Client: A tryptophan stands out at this site, on a strand beside an acidic helix. The target is a bacterial DUF3892 domain-containing protein, with this sequence: MSDHQVTCIRKSNRQSVHERIQAIGGVNADGTRWSLTEADAIEGIESGTWRFWVSANGKSVWVIVSTSAAGNKYLKTQNDGEAPNNLLSLPECP

The starting design is a 63-residue minibinder: SIALKYLARNKPSAGDEMNLYKPFKREFRREQRQQGQQGQQDQQKREFHREFHLLLREVRKAS

Co-folded model of the target and the binder:
């Protein structure tokens, strides 16, 4: 298992209650960029391959897999039930 | 093992594991098609992650 910081996202045009994140991305230690579709990121989290985190307000917040009322899996930040999804605050990937 | 074949052919460096995911997934899918082993989706996912974890373990040993 390895931990990776998410620094950017790609948003979809969906207007569901859980705004869809199309992909997450970041920068490797060697300076190259990476990106994963939401489905691949979920698969990696659920298989114990990776953990993802974001930096928000000077704090590290874990990215977790959640399930919508429709039964669809999606990514969100682990908040204590208050804050908006910090992933959606990230800039678009270049 | 698909992981061991990939390791021998490509000699991946101990770079970030994220750089290995996409090319290895493509190679894994190619090998499954070539062998006609397109079984149940859940079994394919478990096999892929087993092979990918093996690849990462071997890359880290070589570092």
């Amino acid at each position: 298992m390895s931990d990776h910081q998410v620094t950017c996202i790609r948003k979809s045009n969906r207007q569901s209650v859980h705004e869809r994140i199309q992909a997450i991305g970041g920068v490797n230690a060697d300076g190259t960029r990476w990106s994963l579709t939401e489905a691949d990121a979920i698969e990696g989290i659920e298989s114990g391959t990776w953990r993802f985190w974001v930096s928000a307000n000077g704090k590290s917040v874990w990215v977790i897999v959640s399930t919508s009322a429709a039964g669809n899996k999606y990514l969100k930040t682990q908040n204590d039930g208050e804050a908006p999804n910090n992933l959606l605050s990230l800039p678009e990937c270049p | 093992s698909i992981a061991l074949k990939y390791l021998a052919r490509n000699k991946p460096s101990a770079g970030d594991e994220m750089n290995l995911y996409k090319p290895f997934k493509r190679e894994f899918r190619r090998e499954q098609r070539q062998q006609g082993q397109q079984g149940q989706q859940d079994q394919q996912k478990r096999e892929f992650h087993r092979e990918f974890h093996l690849l990462l373990r071997e890359v880290r040993k070589a570092s």

How does the binder meet that tryptophan?

Consultant: That is target W50, and binder M18, Y21 and F52 all rest against it. The binder's second helix carries M18 and Y21 over a hydrophobic patch that includes target W34 and L36, while its K25 forms a salt bridge with target D40. The third helix brings F52 and H53 to target T49. All structures and outcomes here are computed, so statements about binding describe how good a predicted interface looks, with no experiment behind them. Each mutant is compared with the parent, meaning the best design so far.

Client: What does K22V do in the binder's second helix?

Consultant: It ranks about the same, and the parent stays. K22 hydrogen-bonds to target S35, including its backbone, whereas valine has no side-chain donor and only grazes target D40. Those hydrogen bonds appear to be dispensable.

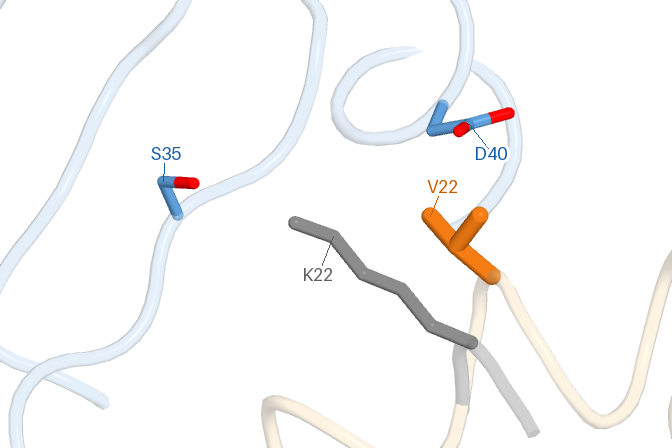
K22V beside target S35 and D40, with the old side chain in gray, the new one in orange and target residues in blue. Each close-up shows one of several predicted models, with close polar atoms joined by dashes; the discussion ignores those that don't recur across predictions.

Client: And H53S, in the third helix?

Consultant: Computed binding is essentially unchanged, so H53 remains. The histidine lies against target T49 and hydrogen-bonds to it, while the shorter serine hardly reaches it. The interface seems able to spare that contact.

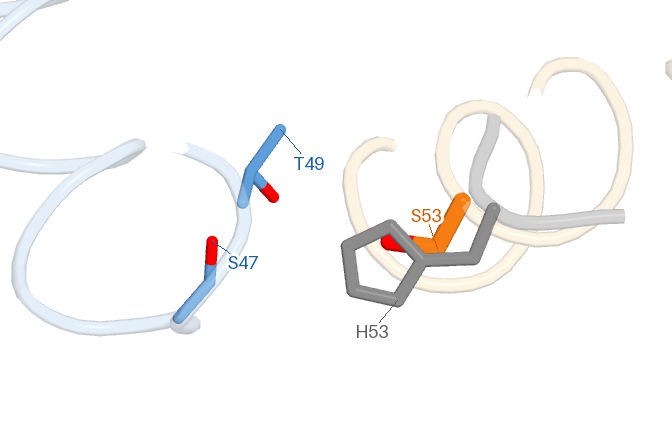
H53S with target S47 and T49.

Client: How do M18H and H49N fare together?

Consultant: The mutant ranks worse and is dropped. Binder M18 nestles among target H4, W34, L36, W50 and F52, and binder H49 touches target E43 and hydrogen-bonds to S47. The mutant has no reliable placement on the target. A polar imidazole may suit that largely hydrophobic patch poorly, but either substitution could be responsible.

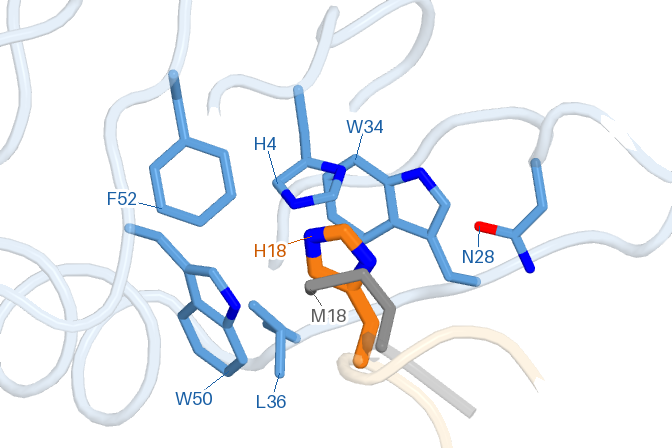
M18H among target H4, W34, L36, W50 and F52.

Client: What about Y21K?

Consultant: Computed binding goes down, so tyrosine stays. Its ring lies across target L36, D40 and W50, and with lysine the binding geometry becomes uncertain. A positive charge near D40 might look attractive, but a flexible chain probably cannot replace the broad aromatic surface.

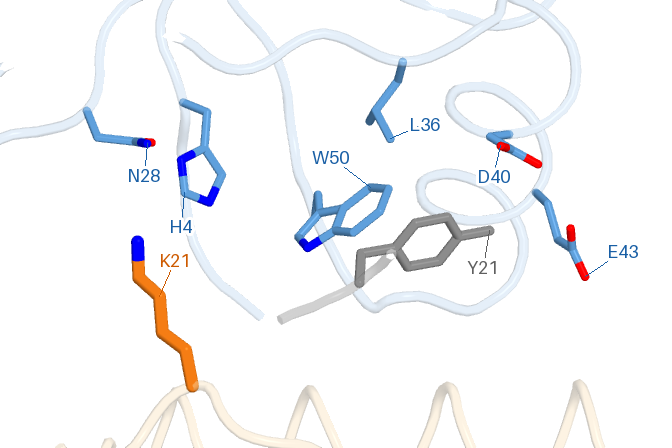
Y21K overlaid on the parent's pose, near target L36, D40, E43 and W50.

Client: What happens with M18P?

Consultant: It ranks better and becomes the parent. Proline keeps the contacts with target H4, W34 and L36 but gives up target W50 and F52. Elsewhere, hydrogen bonds appear from the binder's G15 backbone to target N28, from binder N19 to the target's S35 backbone, and from binder R60 to target S2, while binder H49 leaves target E43. Proline is often comfortable in a helix's first turn, where its missing amide hydrogen matters little. It may stiffen this end of the second helix while still offering a nonpolar surface.

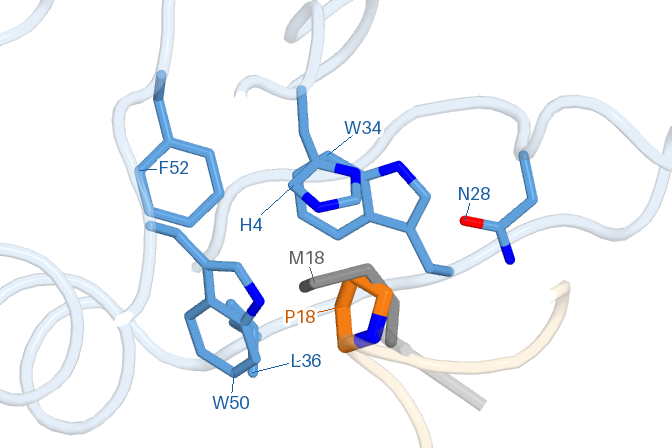
M18P among target H4, N28, W34, L36, W50 and F52.

Client: How about G15S, in the loop before that helix?

Consultant: Computed binding falls sharply, and the parent is kept. The glycine backbone hydrogen-bonds to target N28, whereas the serine mutant yields no trustworthy model of the complex. The contacts do not explain so large a loss.

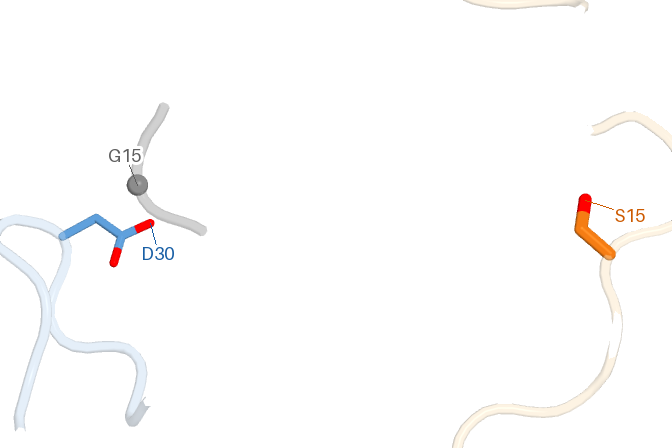
G15S overlaid on the parent's pose, beside target D30.

Client: Suppose the binder takes F52Y and H53D?

Consultant: That pair ranks far worse and is discarded. Binder F52 leans on target T49 and W50, and H53 hydrogen-bonds to T49. Neither replacement can be placed with confidence. An added hydroxyl may be awkward in that packing, and aspartate brings negative charge toward an acidic face, but their effects cannot be separated.

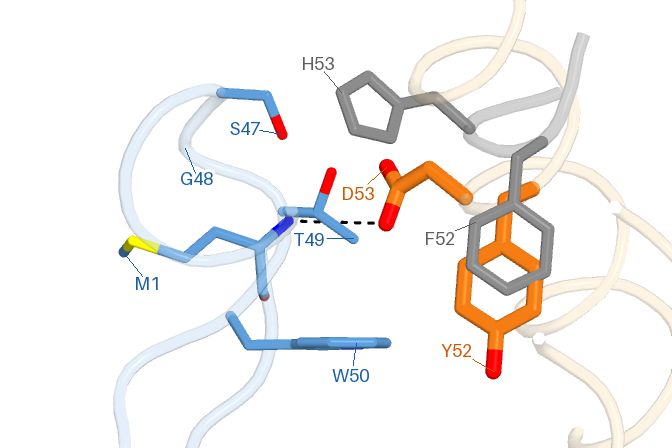
F52Y and H53D with target S47, G48, T49 and W50.

Client: What does the loop substitution D16N do?

Consultant: It sends computed binding far down, so D16 stays. The aspartate only brushes target N28 in this parent, yet asparagine, similar in size but uncharged, leaves the docking unresolved. The charge might help organize the binder's loop or the start of its helix, though the contacts offer no clear reason.

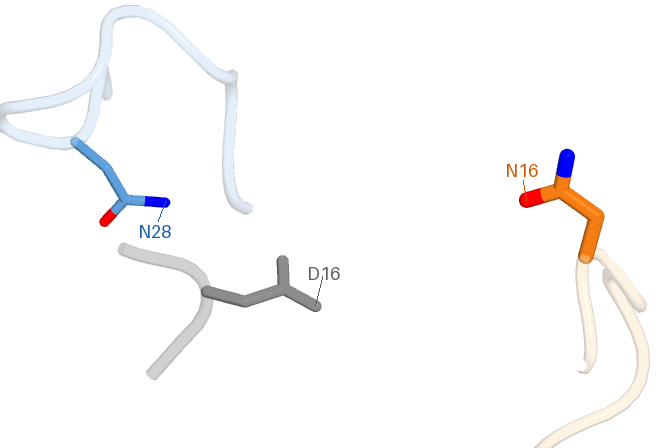
D16N overlaid on the parent's pose, beside target N28.

Client: And K22R combined with L56R?

Consultant: This mutant ranks much worse and is set aside. In the parent, K22 now just skims target T37 and D40, and L56, in the third helix, lightly touches target T49 and W50. No dependable arrangement emerges with the two arginines. Putting a charge where leucine borders the tryptophan is one possible cause.

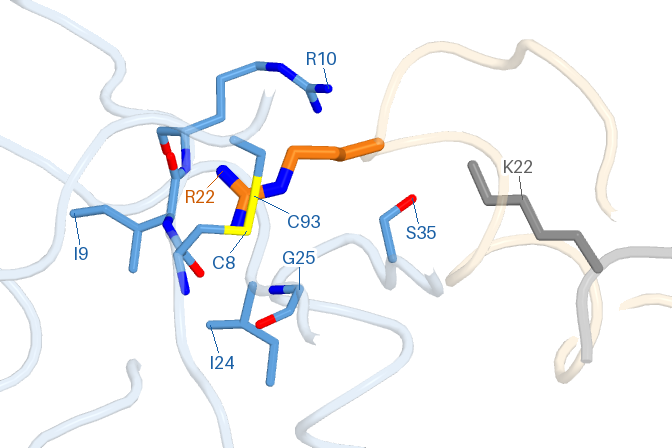
K22R overlaid on the parent's pose, with target residues including R10, I24 and S35.

Client: What about K22R alone?

Consultant: The ranking hardly moves, and the parent keeps K22. Arginine preserves the charge and the same faint contact with target T37 and D40. That points to L56R, alone or through the combination, as the trouble in the previous mutant.

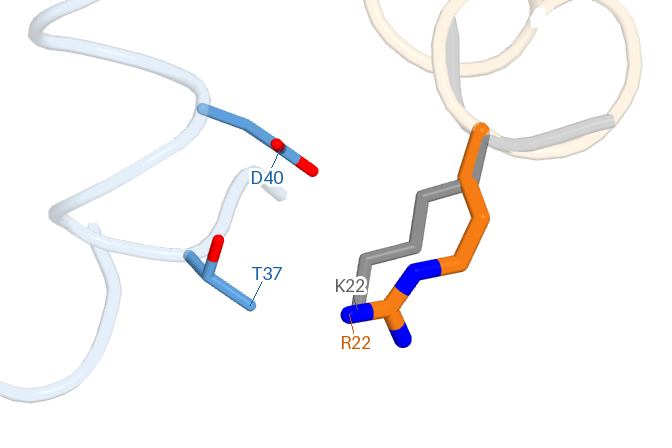
K22R beside target T37 and D40.

Client: What if G15S and K22R come together?

Consultant: Computed binding goes up, and both pass into the new parent. Binder S15 retains the backbone hydrogen bond to target N28 and adds packing and a hydrogen bond with target D30, a natural partner for a hydroxyl. Binder E17 also gains a hydrogen bond to target W50, while R22 stays at the fringe of target T37 and D40. Since G15S alone is strongly unfavorable and K22R alone is neutral, the gain belongs to the pair. The contacts do not reveal why they depend on each other.

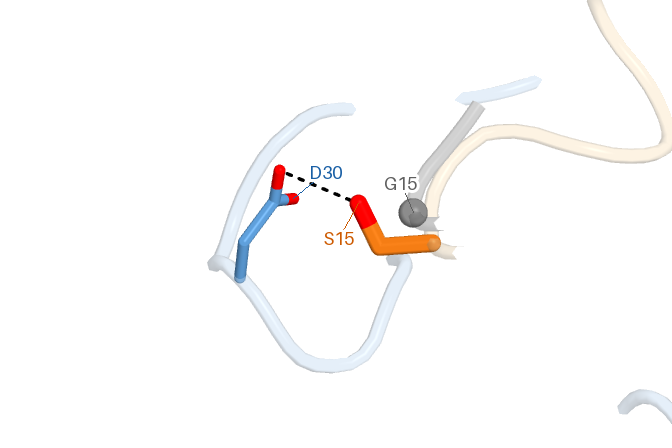
G15S beside target D30.

Client: How does R22H with L56Y compare?

Consultant: It ranks far worse, and neither is adopted. Binder R22 has only glancing contact with target T37 and D40, as L56 does with target T49 and W50, and the mutant's position is uncertain. Histidine gives up most of the positive charge and tyrosine may crowd the edge of the site, so either could matter.

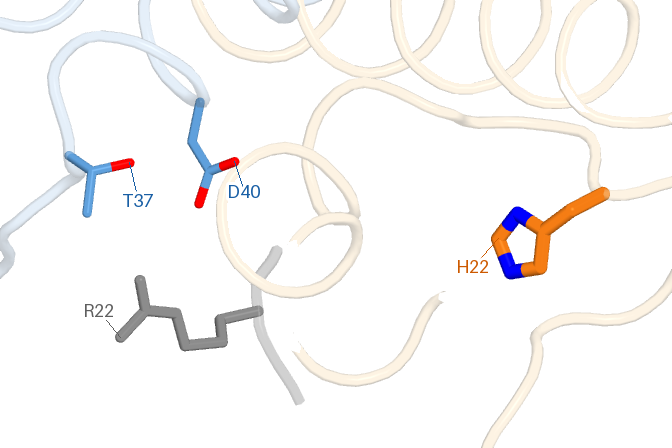
R22H overlaid on the parent's pose, near target T37 and D40.

Client: What does Y21F do?

Consultant: Computed binding drops steeply, so Y21 is retained. In this parent the tyrosine covers target L36, D40 and W50 and also hydrogen-bonds to target E43. Phenylalanine lacks only the hydroxyl, yet no convincing complex is predicted. That suggests the polar tip is important where the hydrophobic patch meets the acidic helix.

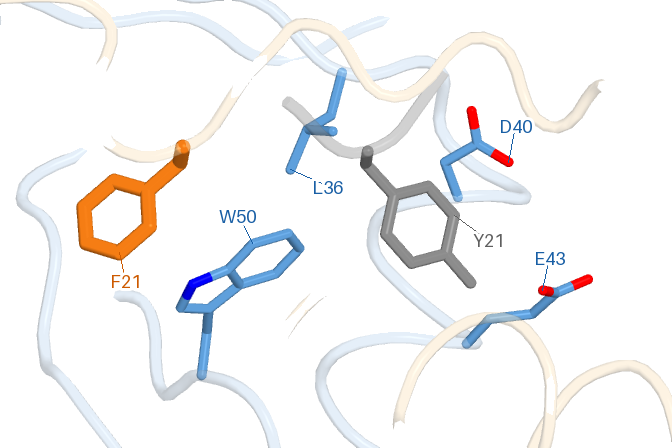
Y21F overlaid on the parent's pose, among target L36, D40, E43 and W50.

Client: And Y21V together with H53N?

Consultant: The mutant ranks much worse, leaving the parent in place. Its docking is unsettled, but valine offers neither the ring that meets target W50 nor the hydroxyl for target E43. Asparagine may also disturb binder H53's contacts with target S47 and T49. The earlier single substitutions make Y21V the likelier cause, without proving it.

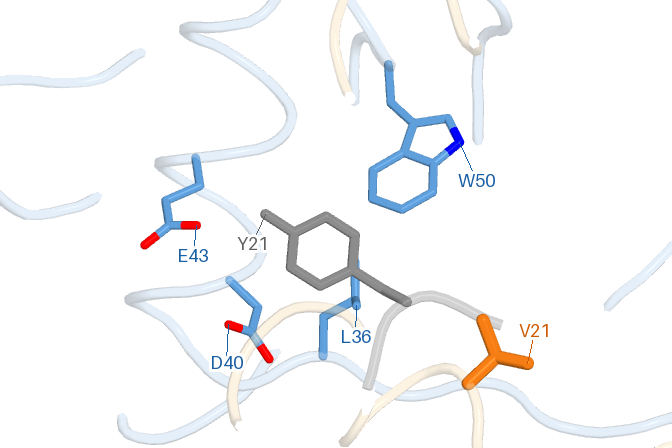
Y21V overlaid on the parent's pose, with target L36, D40, E43 and W50.

Client: What about Y21T plus A62S, near the binder's C terminus?

Consultant: Computed binding is far lower, and both are left behind. The mutant cannot be positioned reliably. Threonine has a hydroxyl, but is probably too short to span target L36 and W50 and reach E43 as tyrosine does. Binder A62 has no consistent target contact, though an indirect effect of serine remains possible.

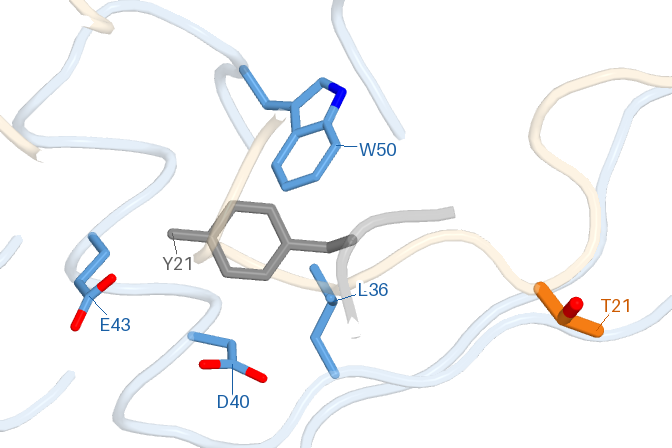
Y21T overlaid on the parent's pose, near target L36, D40, E43 and W50.

Client: How do Y21H and H49R do?

Consultant: They rank far worse, so the parent stands. Histidine is aromatic and can donate a hydrogen bond, but its smaller ring may fail to bridge target W50 and E43. Arginine meanwhile replaces a binder histidine that rests on target S47. With no credible bound structure and two changes at once, the blame cannot be assigned.

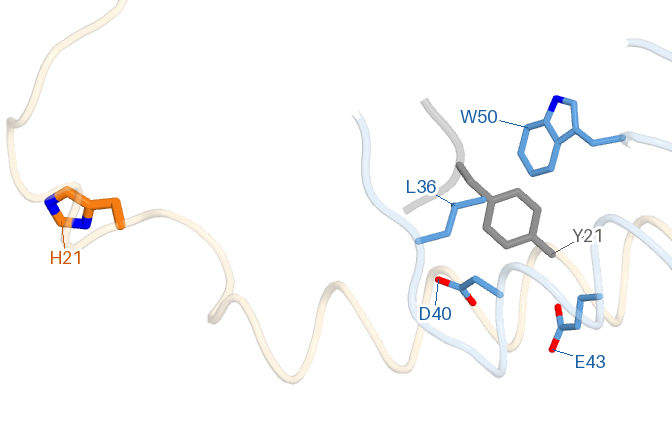
Y21H overlaid on the parent's pose, beside target L36, D40, E43 and W50.

Client: What happens with V59A, late in the third helix?

Consultant: Computed binding rises, and A59 is carried forward. Neither valine nor alanine makes lasting contact with the target, so the interface gives no direct explanation. Alanine favors helices more than the beta-branched valine does, which may help the binder hold its shape.

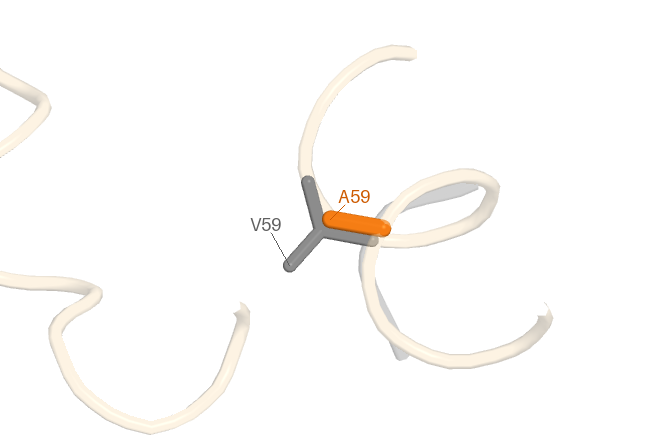
V59A, with no target residue close enough to be drawn.

Client: And K5R, in the first helix, with R60W in the third?

Consultant: This mutant ranks better and takes over as the parent. Binder position 5 has no persistent target contact before or after. R60 by now only grazes target M1 and S2, and W60 has no regular partner on the target. The benefit may arise within the binder, and neither substitution can be credited alone.

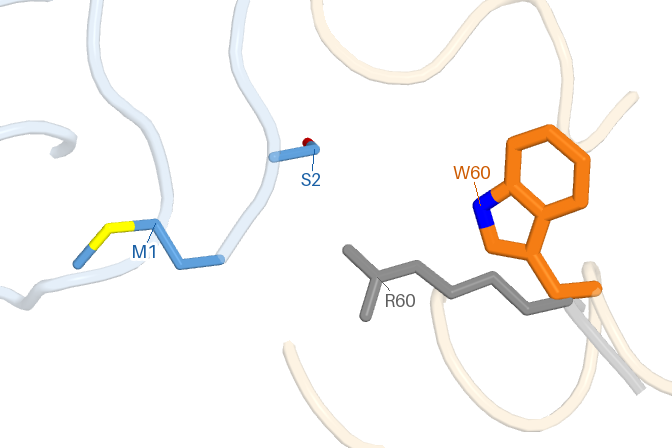
R60W with target M1 and S2.

Client: Which design is best overall?

Consultant: The one carrying K5R, G15S, M18P, K22R, V59A and R60W. It ranks far better than the start, and its interface is predicted with confidence. Its sequence is: SIALRYLARNKPSASDEPNLYRPFKREFRREQRQQGQQGQQDQQKREFHREFHLLLREAWKAS

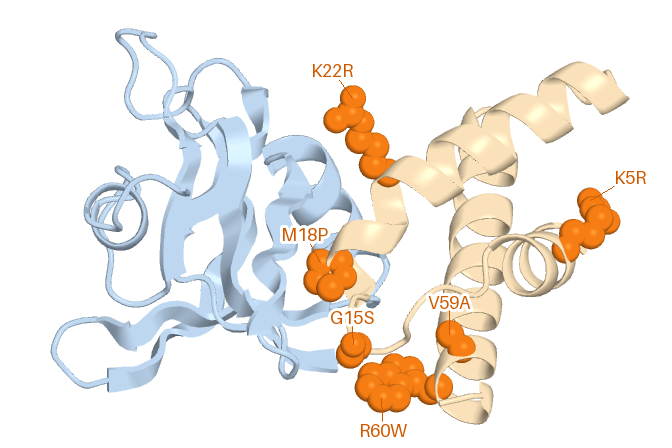
The whole final complex, with the target in pale blue, the binder in pale orange and side chains that differ from the start as orange spheres.

Client: So what does this target want from a binder?

Consultant: The predictions favor tyrosine at binder position 21, with its ring on target L36, D40 and W50 and its hydroxyl at E43, and a compact, nonpolar proline at 18 against target H4, W34 and L36. Polar binder residues surround them: S15 hydrogen-bonds to target D30, D16 to N28, E17 to S2 and W50, and N19 to the backbone of R33 and S35. Binder K25 supplies positive charge for target D40 and E43. From the third helix, F52 covers target T49 and W50, flanked by H49 on target S47 and H53 on T49. Away from the interface, A59 and the R5 and W60 pair are preferred.

On the binder, the predictions argue against replacing Y21, even with phenylalanine, against asparagine at 16, and against S15 without R22. Histidine at 18, tyrosine at 52 with aspartate at 53, and arginine or tyrosine at 56 also look unfavorable, although that evidence comes only from paired substitutions.